The starting design is a 68-residue helical minibinder that sits with its second and third helices against the regulatory protein RecX from Alcaligenaceae.

Target: MGDRVAEKRGPSLRARAVAYLSRREYARTELARKLGAHTDDPAALDALLDDLEREGWLSTRRFAESLVHRRAERQGAARIVQELRQHGVDEAQIGELRNGLKATEYERALAVWSKRFGERPTDRTAYAKQARFLAARGFAHDVIHRVLGDDRDDD

Starting design: MSREERRLMERAYEEALKESEETGEAPKKLLMERLDALRKIVPSDVVLEMQRVYRKKLAEELLREAAQ

Co-folded model of the target and the binder:
Amino acid sequence: MGDRVAEKRGPSLRARAVAYLSRREYARTELARKLGAHTDDPAALDALLDDLEREGWLSTRRFAESLVHRRAERQGAARIVQELRQHGVDEAQIGELRNGLKATEYERALAVWSKRFGERPTDRTAYAKQARFLAARGFAHDVIHRVLGDDRDDD
Amino acid sequence: MSREERRLMERAYEEALKESEETGEAPKKLLMERLDALRKIVPSDVVLEMQRVYRKKLAEELLREAAQ
Repeated sequence: MGDRVAEKRGPSLRARAVAYLSRREYARTELARKLGAHTDDPAALDALLDDLEREGWLSTRRFAESLVHRRAERQGAARIVQELRQHGVDEAQIGELRNGLKATEYERALAVWSKRFGERPTDRTAYAKQARFLAARGFAHDVIHRVLGDDRDDD
Repeated sequence: MSREERRLMERAYEEALKESEETGEAPKKLLMERLDALRKIVPSDVVLEMQRVYRKKLAEELLREAAQ
């Protein structure tokens, strides 16, 4: 039997997990990937994640709320919803979060647009460029239309 | 965070500890549930901040204990 086979090196898997969770909320699969680099025992990892969920350290619901908060300033609802689905957030919670995101989407799109462009388009080429920029960030077409404006005073 | 919002947060903590002693449920779980319930009367970003405060505080206690 080798002398060094059973020795632990560095922080425990639980200590590593708590260090990650102290900084932000995580989805279970996301944390599993981070911790997988530090263990060769998948069953122990799953058991730890179950314990953390039971103890209230892991929560899909809190993860989803946190993700929305981190993304909403720069992205529209469509992109955020896509990311929520990729992390396995259930459709009922996604529906609630989408409704909240839609309620603020115009103001958020206006802020993003103001920072990047700041001047409403004066021709079709400029309009298309600005619209593509906002659409790429997931803002809804009707919201983009409101931000870029149709009704103008003649100058 | 406002002074009133901090008082709500601190009350939720005290009540979660009391409930944990009475029921045996994990105190961290009860606290997070009580903070989440405050969404009815405070903005969601404030609730996220409250949860972050205690998540950080409790993690520091755990990591300090593990280092002993």

The binder's helix 3 runs from target H69, past target W57, to a target helix bearing A15, V18 and A19. Helix 2 lies alongside, meeting target E55, W57, R61, R62 and E65. Every structure here, and every gain, loss or tie in binding, is a computational estimate rather than a measurement. Each variant is made from and compared with the working design, meaning the best so far.

Binder A59, in helix 3, nestles against target S22 and W57. Is predicted binding weaker or stronger with A59I?

Result: Much weaker, and the variant has no reliable placement on the target. The branched isoleucine probably crowds a space that suits alanine. A59 stays.

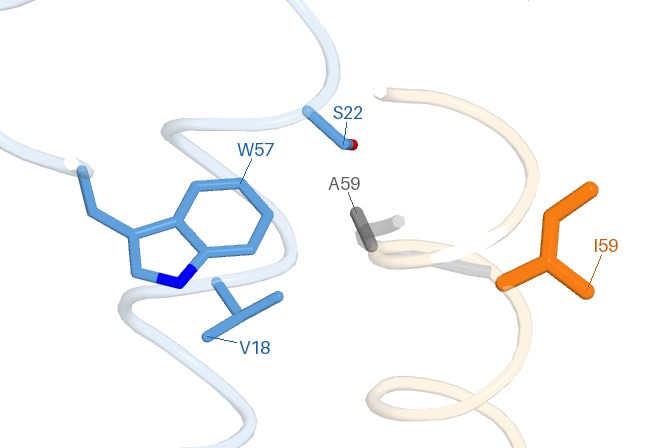
A59I laid onto the working design's pose near target V18, S22 and W57, with the old side chain gray, the new one orange and target residues blue. Each close-up shows one of several predicted models, with close polar atoms joined by dashes; some don't hold up in repeat predictions, and the text doesn't count them.

In binder helix 3, Q51 touches target R62. Binder R55 forms a salt bridge with target E25, hydrogen-bonds to the backbone of target L21, and contacts target L21, S22, R24 and W57. Is Q51Y+R55Y predicted to strengthen or weaken binding?

Result: Predicted to weaken it greatly, with no dependable bound structure. Tyrosine cannot replace arginine's charge, though either mutation could be responsible.

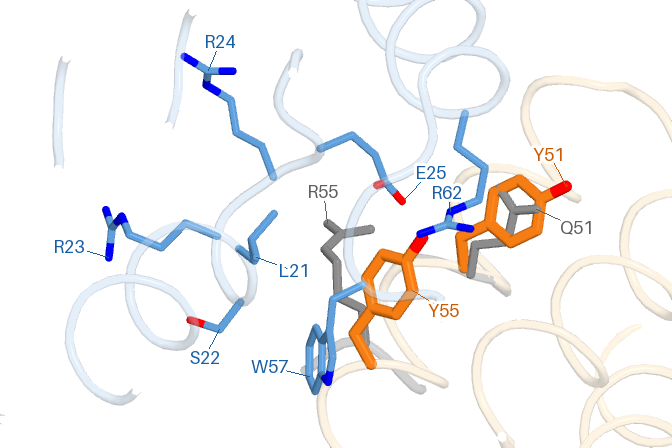
Q51Y+R55Y laid onto the working design's pose near target L21, E25, W57 and R62.

Binder E61, in helix 3, has no steady contact with the target. Does E61K retain, exceed or fall short of the working design's predicted binding?

Result: It falls far short, and its placement is uncertain. The contacts do not explain why this charge reversal costs so much.

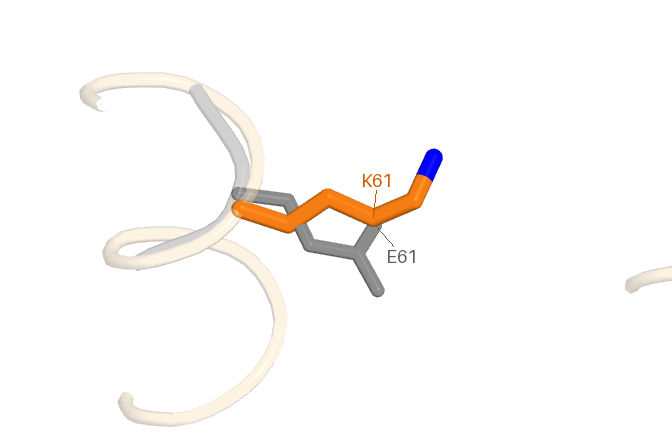
E61K, with no target residue near enough to draw.

Binder R39, in helix 2, pairs with target E65 while lying near the like-charged target R61. Binder L48, in helix 3, rests on target E65, S66 and H69. Is there any binding benefit from R39A+L48Q?

Result: None; it is a large predicted liability, with no convincing complex. Removing a salt bridge and making a nonpolar contact polar may both contribute.

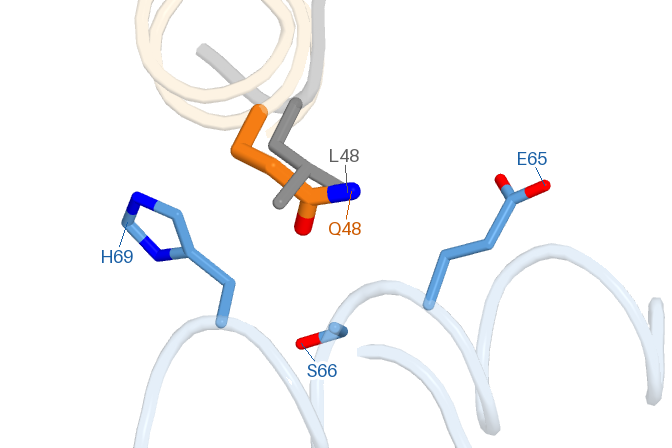
L48Q beside target E65, S66 and H69.

Binder M32, in helix 2, leans on target R62, while binder R55 engages target E25 and the backbone of target L21. Does M32V+R55K raise, lower or preserve predicted binding?

Result: It lowers it sharply, leaving the bound arrangement unresolved. Valine has less reach than methionine, and lysine keeps arginine's charge without its flat, hydrogen-bonding head. Either difference could matter.

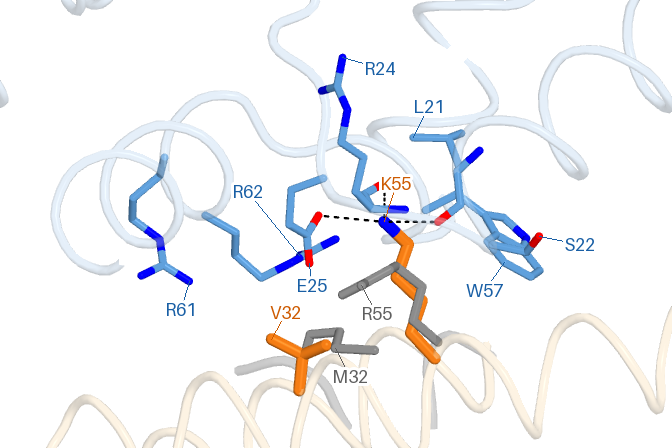
M32V+R55K with target L21, E25, W57 and R62.

Binder L48 still touches target E65, S66 and H69. Is predicted binding weaker or stronger with L48V alone?

Result: Much weaker, with no trustworthy placement. In this background, the shorter valine may give up useful packing. The starting design remains the working design.

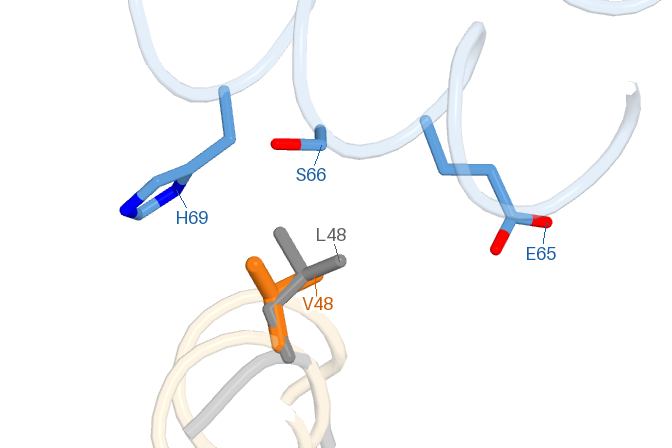
L48V beside target E65, S66 and H69.

Binder D36, in helix 2, makes a salt bridge with target R61, as binder R55 does with target E25. Is D36W+R55H predicted to strengthen or weaken binding?

Result: Predicted to weaken it, and no clear complex emerges. Replacing both charged side chains with rings probably sacrifices those pairings, but their separate effects are unknown.

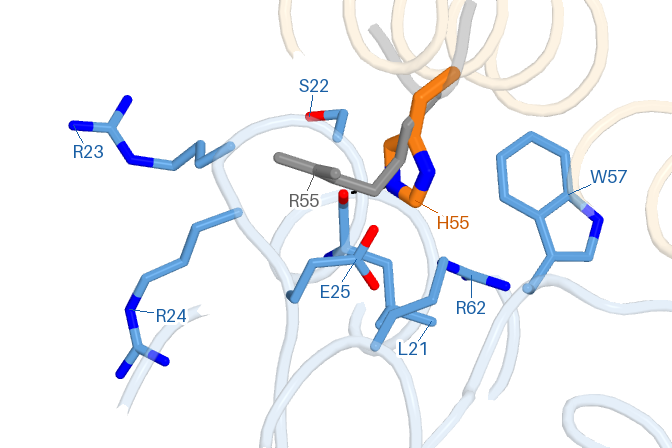
R55H among target L21, S22, E25 and W57.

Binder K28, in helix 2, lies against target W57, and binder L48 against target E65, S66 and H69. Does K28Q+L48V retain, exceed or fall short of the working design's predicted binding?

Result: It exceeds it and becomes the working design. Binder Q28 touches target G56 as well as W57, while binder V48 keeps only target H69. Since L48V alone fares badly, K28Q appears to make the difference. Neutral glutamine may sit more comfortably than lysine near this arginine-rich surface.

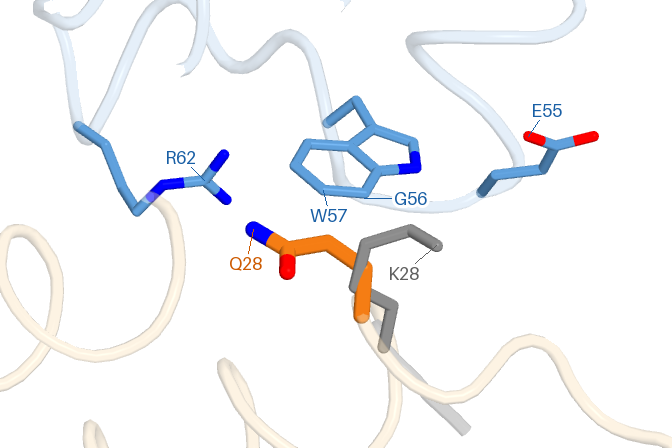
K28Q near target E55, G56, W57 and R62.

Binder E21 lies in helix 1 and makes no lasting target contact. Is there any binding benefit from E21A?

Result: No predicted benefit, and no harm. The alanine makes no lasting contact either, as fits a position outside the interface. It is not carried forward.

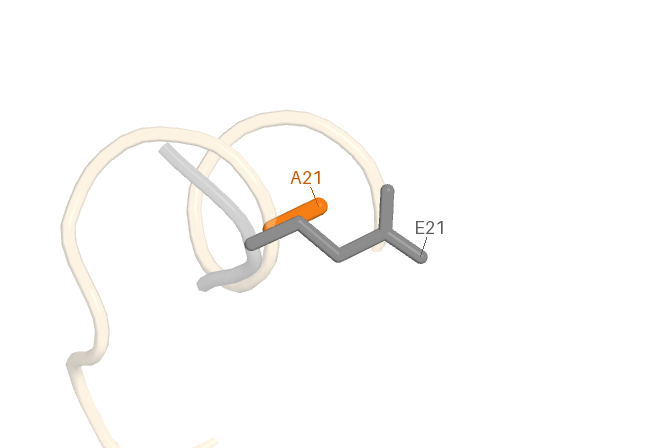
E21A, with no target residue within drawing range.

Binder V48 now rests against target H69. Does V48G raise, lower or preserve predicted binding?

Result: It lowers it. Glycine loses the contact, although binder K29 gains packing against target E55. Having no side chain, glycine may also loosen helix 3. V48 stays.

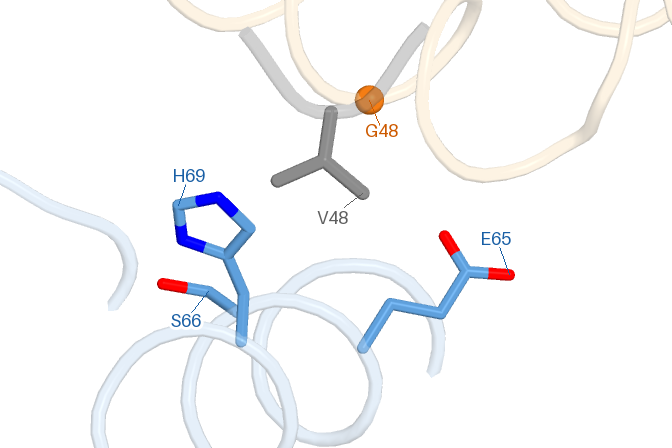
V48G near target E65, S66 and H69.

In binder helix 2, K29 shares a backbone-to-backbone hydrogen bond with target E55, and R39 pairs with target E65. Is predicted binding weaker or stronger with K29N+R39H?

Result: Much weaker, without a credible bound position. Histidine, shorter and mostly neutral, is unlikely to keep the salt bridge, and asparagine may unsettle the helix that presents the backbone bond. Neither mutation is tested alone.

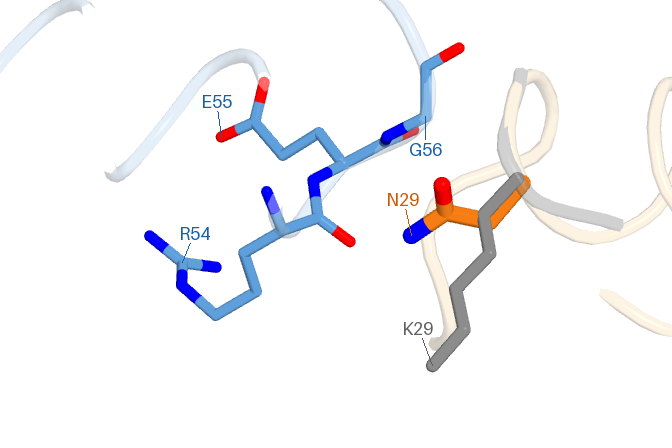
K29N laid onto the working design's pose near target R54, E55 and G56.

Binder V47 and E61 both sit in helix 3 without steady target contacts. Is V47I+E61K predicted to strengthen or weaken binding?

Result: Predicted to strengthen it, so both mutations join the working design. Neither new residue engages the target, leaving the gain unexplained by contacts. E61K alone does poorly in the starting design, so its effect may depend on V47I or on the mutations adopted since.

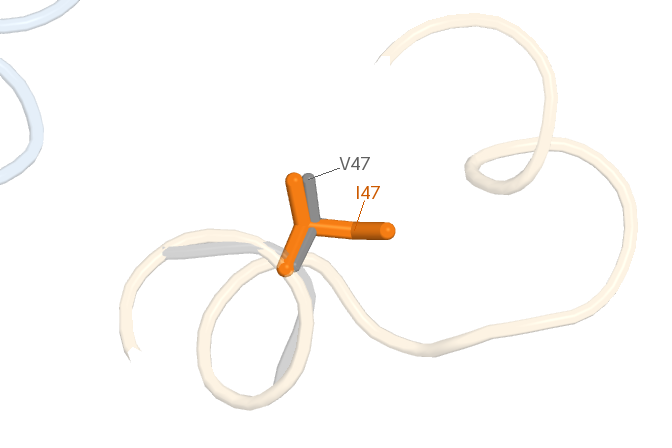
V47I, with no target residue close enough to show.

Binder Y54, next to R55 in helix 3, has no consistent target contact. Does Y54A retain, exceed or fall short of the working design's predicted binding?

Result: It far exceeds it and is carried forward. Binder A54 has no consistent contact either, so the cause is probably indirect. Alanine favors helices, and removing the bulky ring may let the binder's helices settle into a better shape.

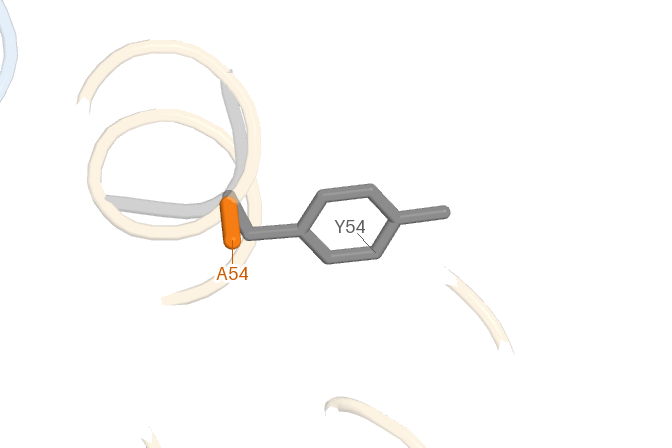
Y54A, with no target residue near enough to appear.

Binder Q28 contacts target G56 and W57, while binder K56, in helix 3, only grazes target S22. Is there any binding benefit from Q28Y+K56L?

Result: None; it is a large predicted liability and is dropped. Both new residues keep their predecessors' partners. Binder R55 gains packing against target L21 and S22, while binder V48 loses a contact it has by now acquired with target E65. These modest shifts do not explain so large a decline.

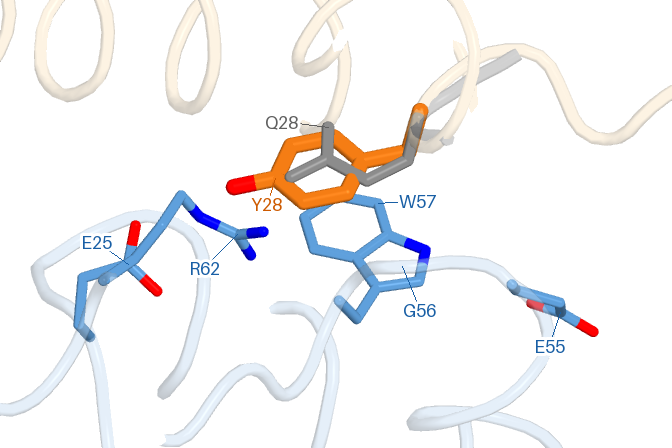
Q28Y near target E55, G56 and W57.

Binder M32 touches target R62, and binder L63, in helix 3, covers target A15, V18 and A19. Does M32W+L63F raise, lower or preserve predicted binding?

Result: It lowers it greatly. Binder W32 touches target G56 and R62 and hydrogen-bonds to the G56 backbone, but binder F63 has no steady contact. Binder A26 and K29 lose their hold on target E55, and binder Q28 loses target G56. Binder R55 gains target S22 but nears the positive target R62. The larger rings seem to shift the binder out of register.

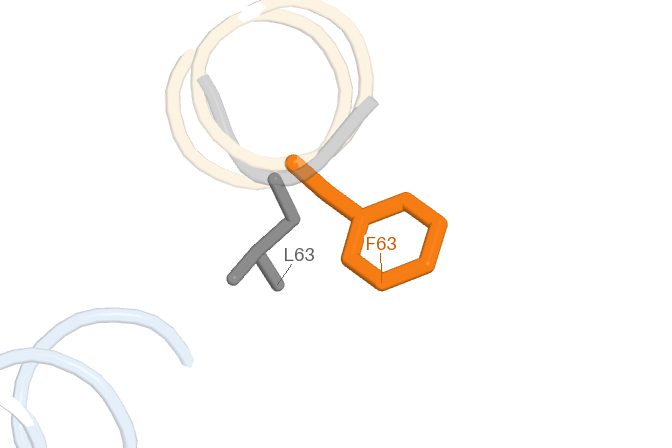
L63F, with the earlier binder laid onto the new pose and no target residue close enough to draw.

Binder M32 and Q51 both press against target R62. Is predicted binding weaker or stronger with M32T+Q51E?

Result: Weaker. Binder T32 hydrogen-bonds to target R62, and binder E51 still touches that arginine but lies near the negative target E25 and E65. Binder R55 also approaches target R62. Repulsion and the loss of methionine's packing may outweigh the new bond.

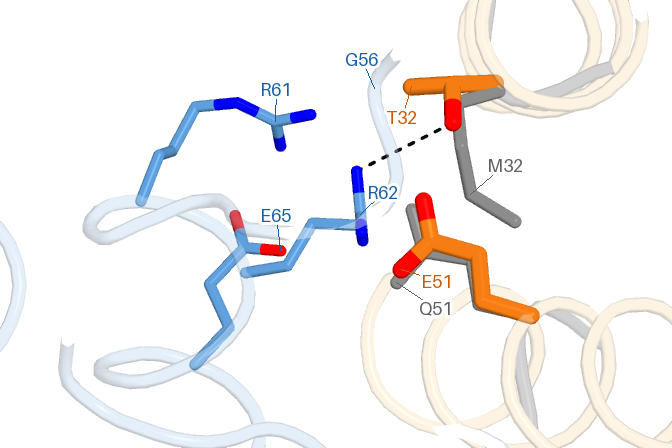
M32T+Q51E with target G56, R61, R62 and E65.

Binder A59 fits against target S22 and W57, and binder L63 against target A15, V18 and A19. Is A59H+L63W predicted to strengthen or weaken binding?

Result: Predicted to weaken it. Binder H59 touches target V18, A19 and S22 but loses W57, and binder W63 finds no steady partner. Binder K29, V48 and R55 add packing against target E55, S66 and S22, respectively. The extra bulk probably keeps the end of helix 3 from seating closely.

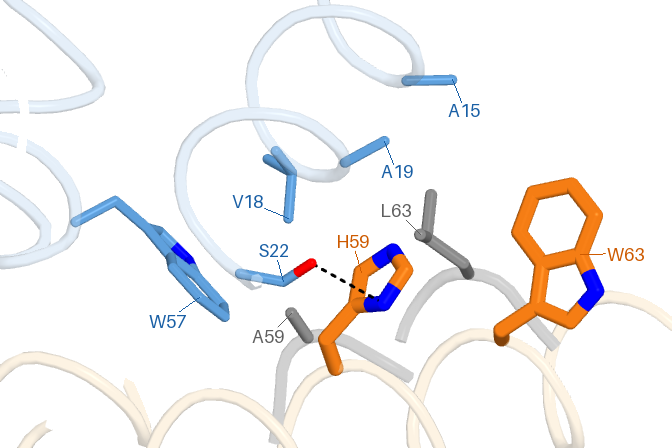
A59H+L63W near target A15, V18, A19, S22 and W57.

The best design overall carries K28Q+V47I+L48V+Y54A+E61K. It is predicted to bind far better than the start, with a confidently modelled interface.

Final design: MSREERRLMERAYEEALKESEETGEAPQKLLMERLDALRKIVPSDVIVEMQRVARKKLAEKLLREAAQ

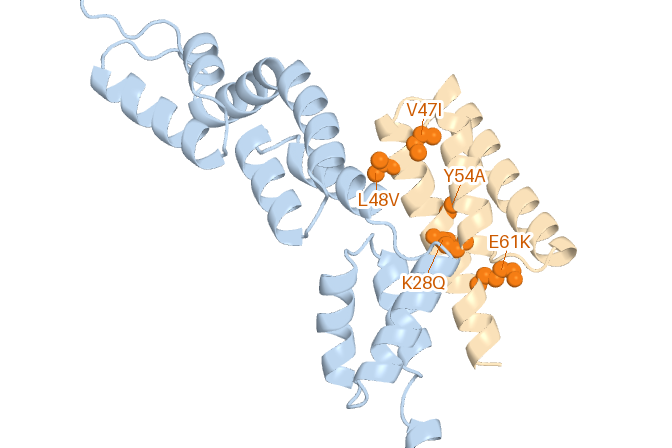
The final complex, with the target pale blue, the binder pale orange and side chains that differ from the start as orange spheres.

Against RecX, the predictions favor a binder that surrounds target W57, using a neutral glutamine at 28, a small alanine at 59 and leucines at 58 and 62, with another leucine at 63 covering target A15, V18 and A19. They favor arginines at binder positions 55 and 39 to pair with target E25 and E65, methionine at 32 and glutamine at 51 against target R62, and an intact backbone bond from binder K29 to target E55. Binder position 48 suits a nonpolar side chain facing target H69, with valine succeeding alongside Q28. Away from the contacts, the predictions favor binder A54, and I47 together with K61.

They disfavor bulk at binder position 59 and glycine at 48. Variants that put aromatic rings at 63, replace either arginine or add negative charge at 51 also fare worse, although those warnings come from paired mutations and are less certain for any single position.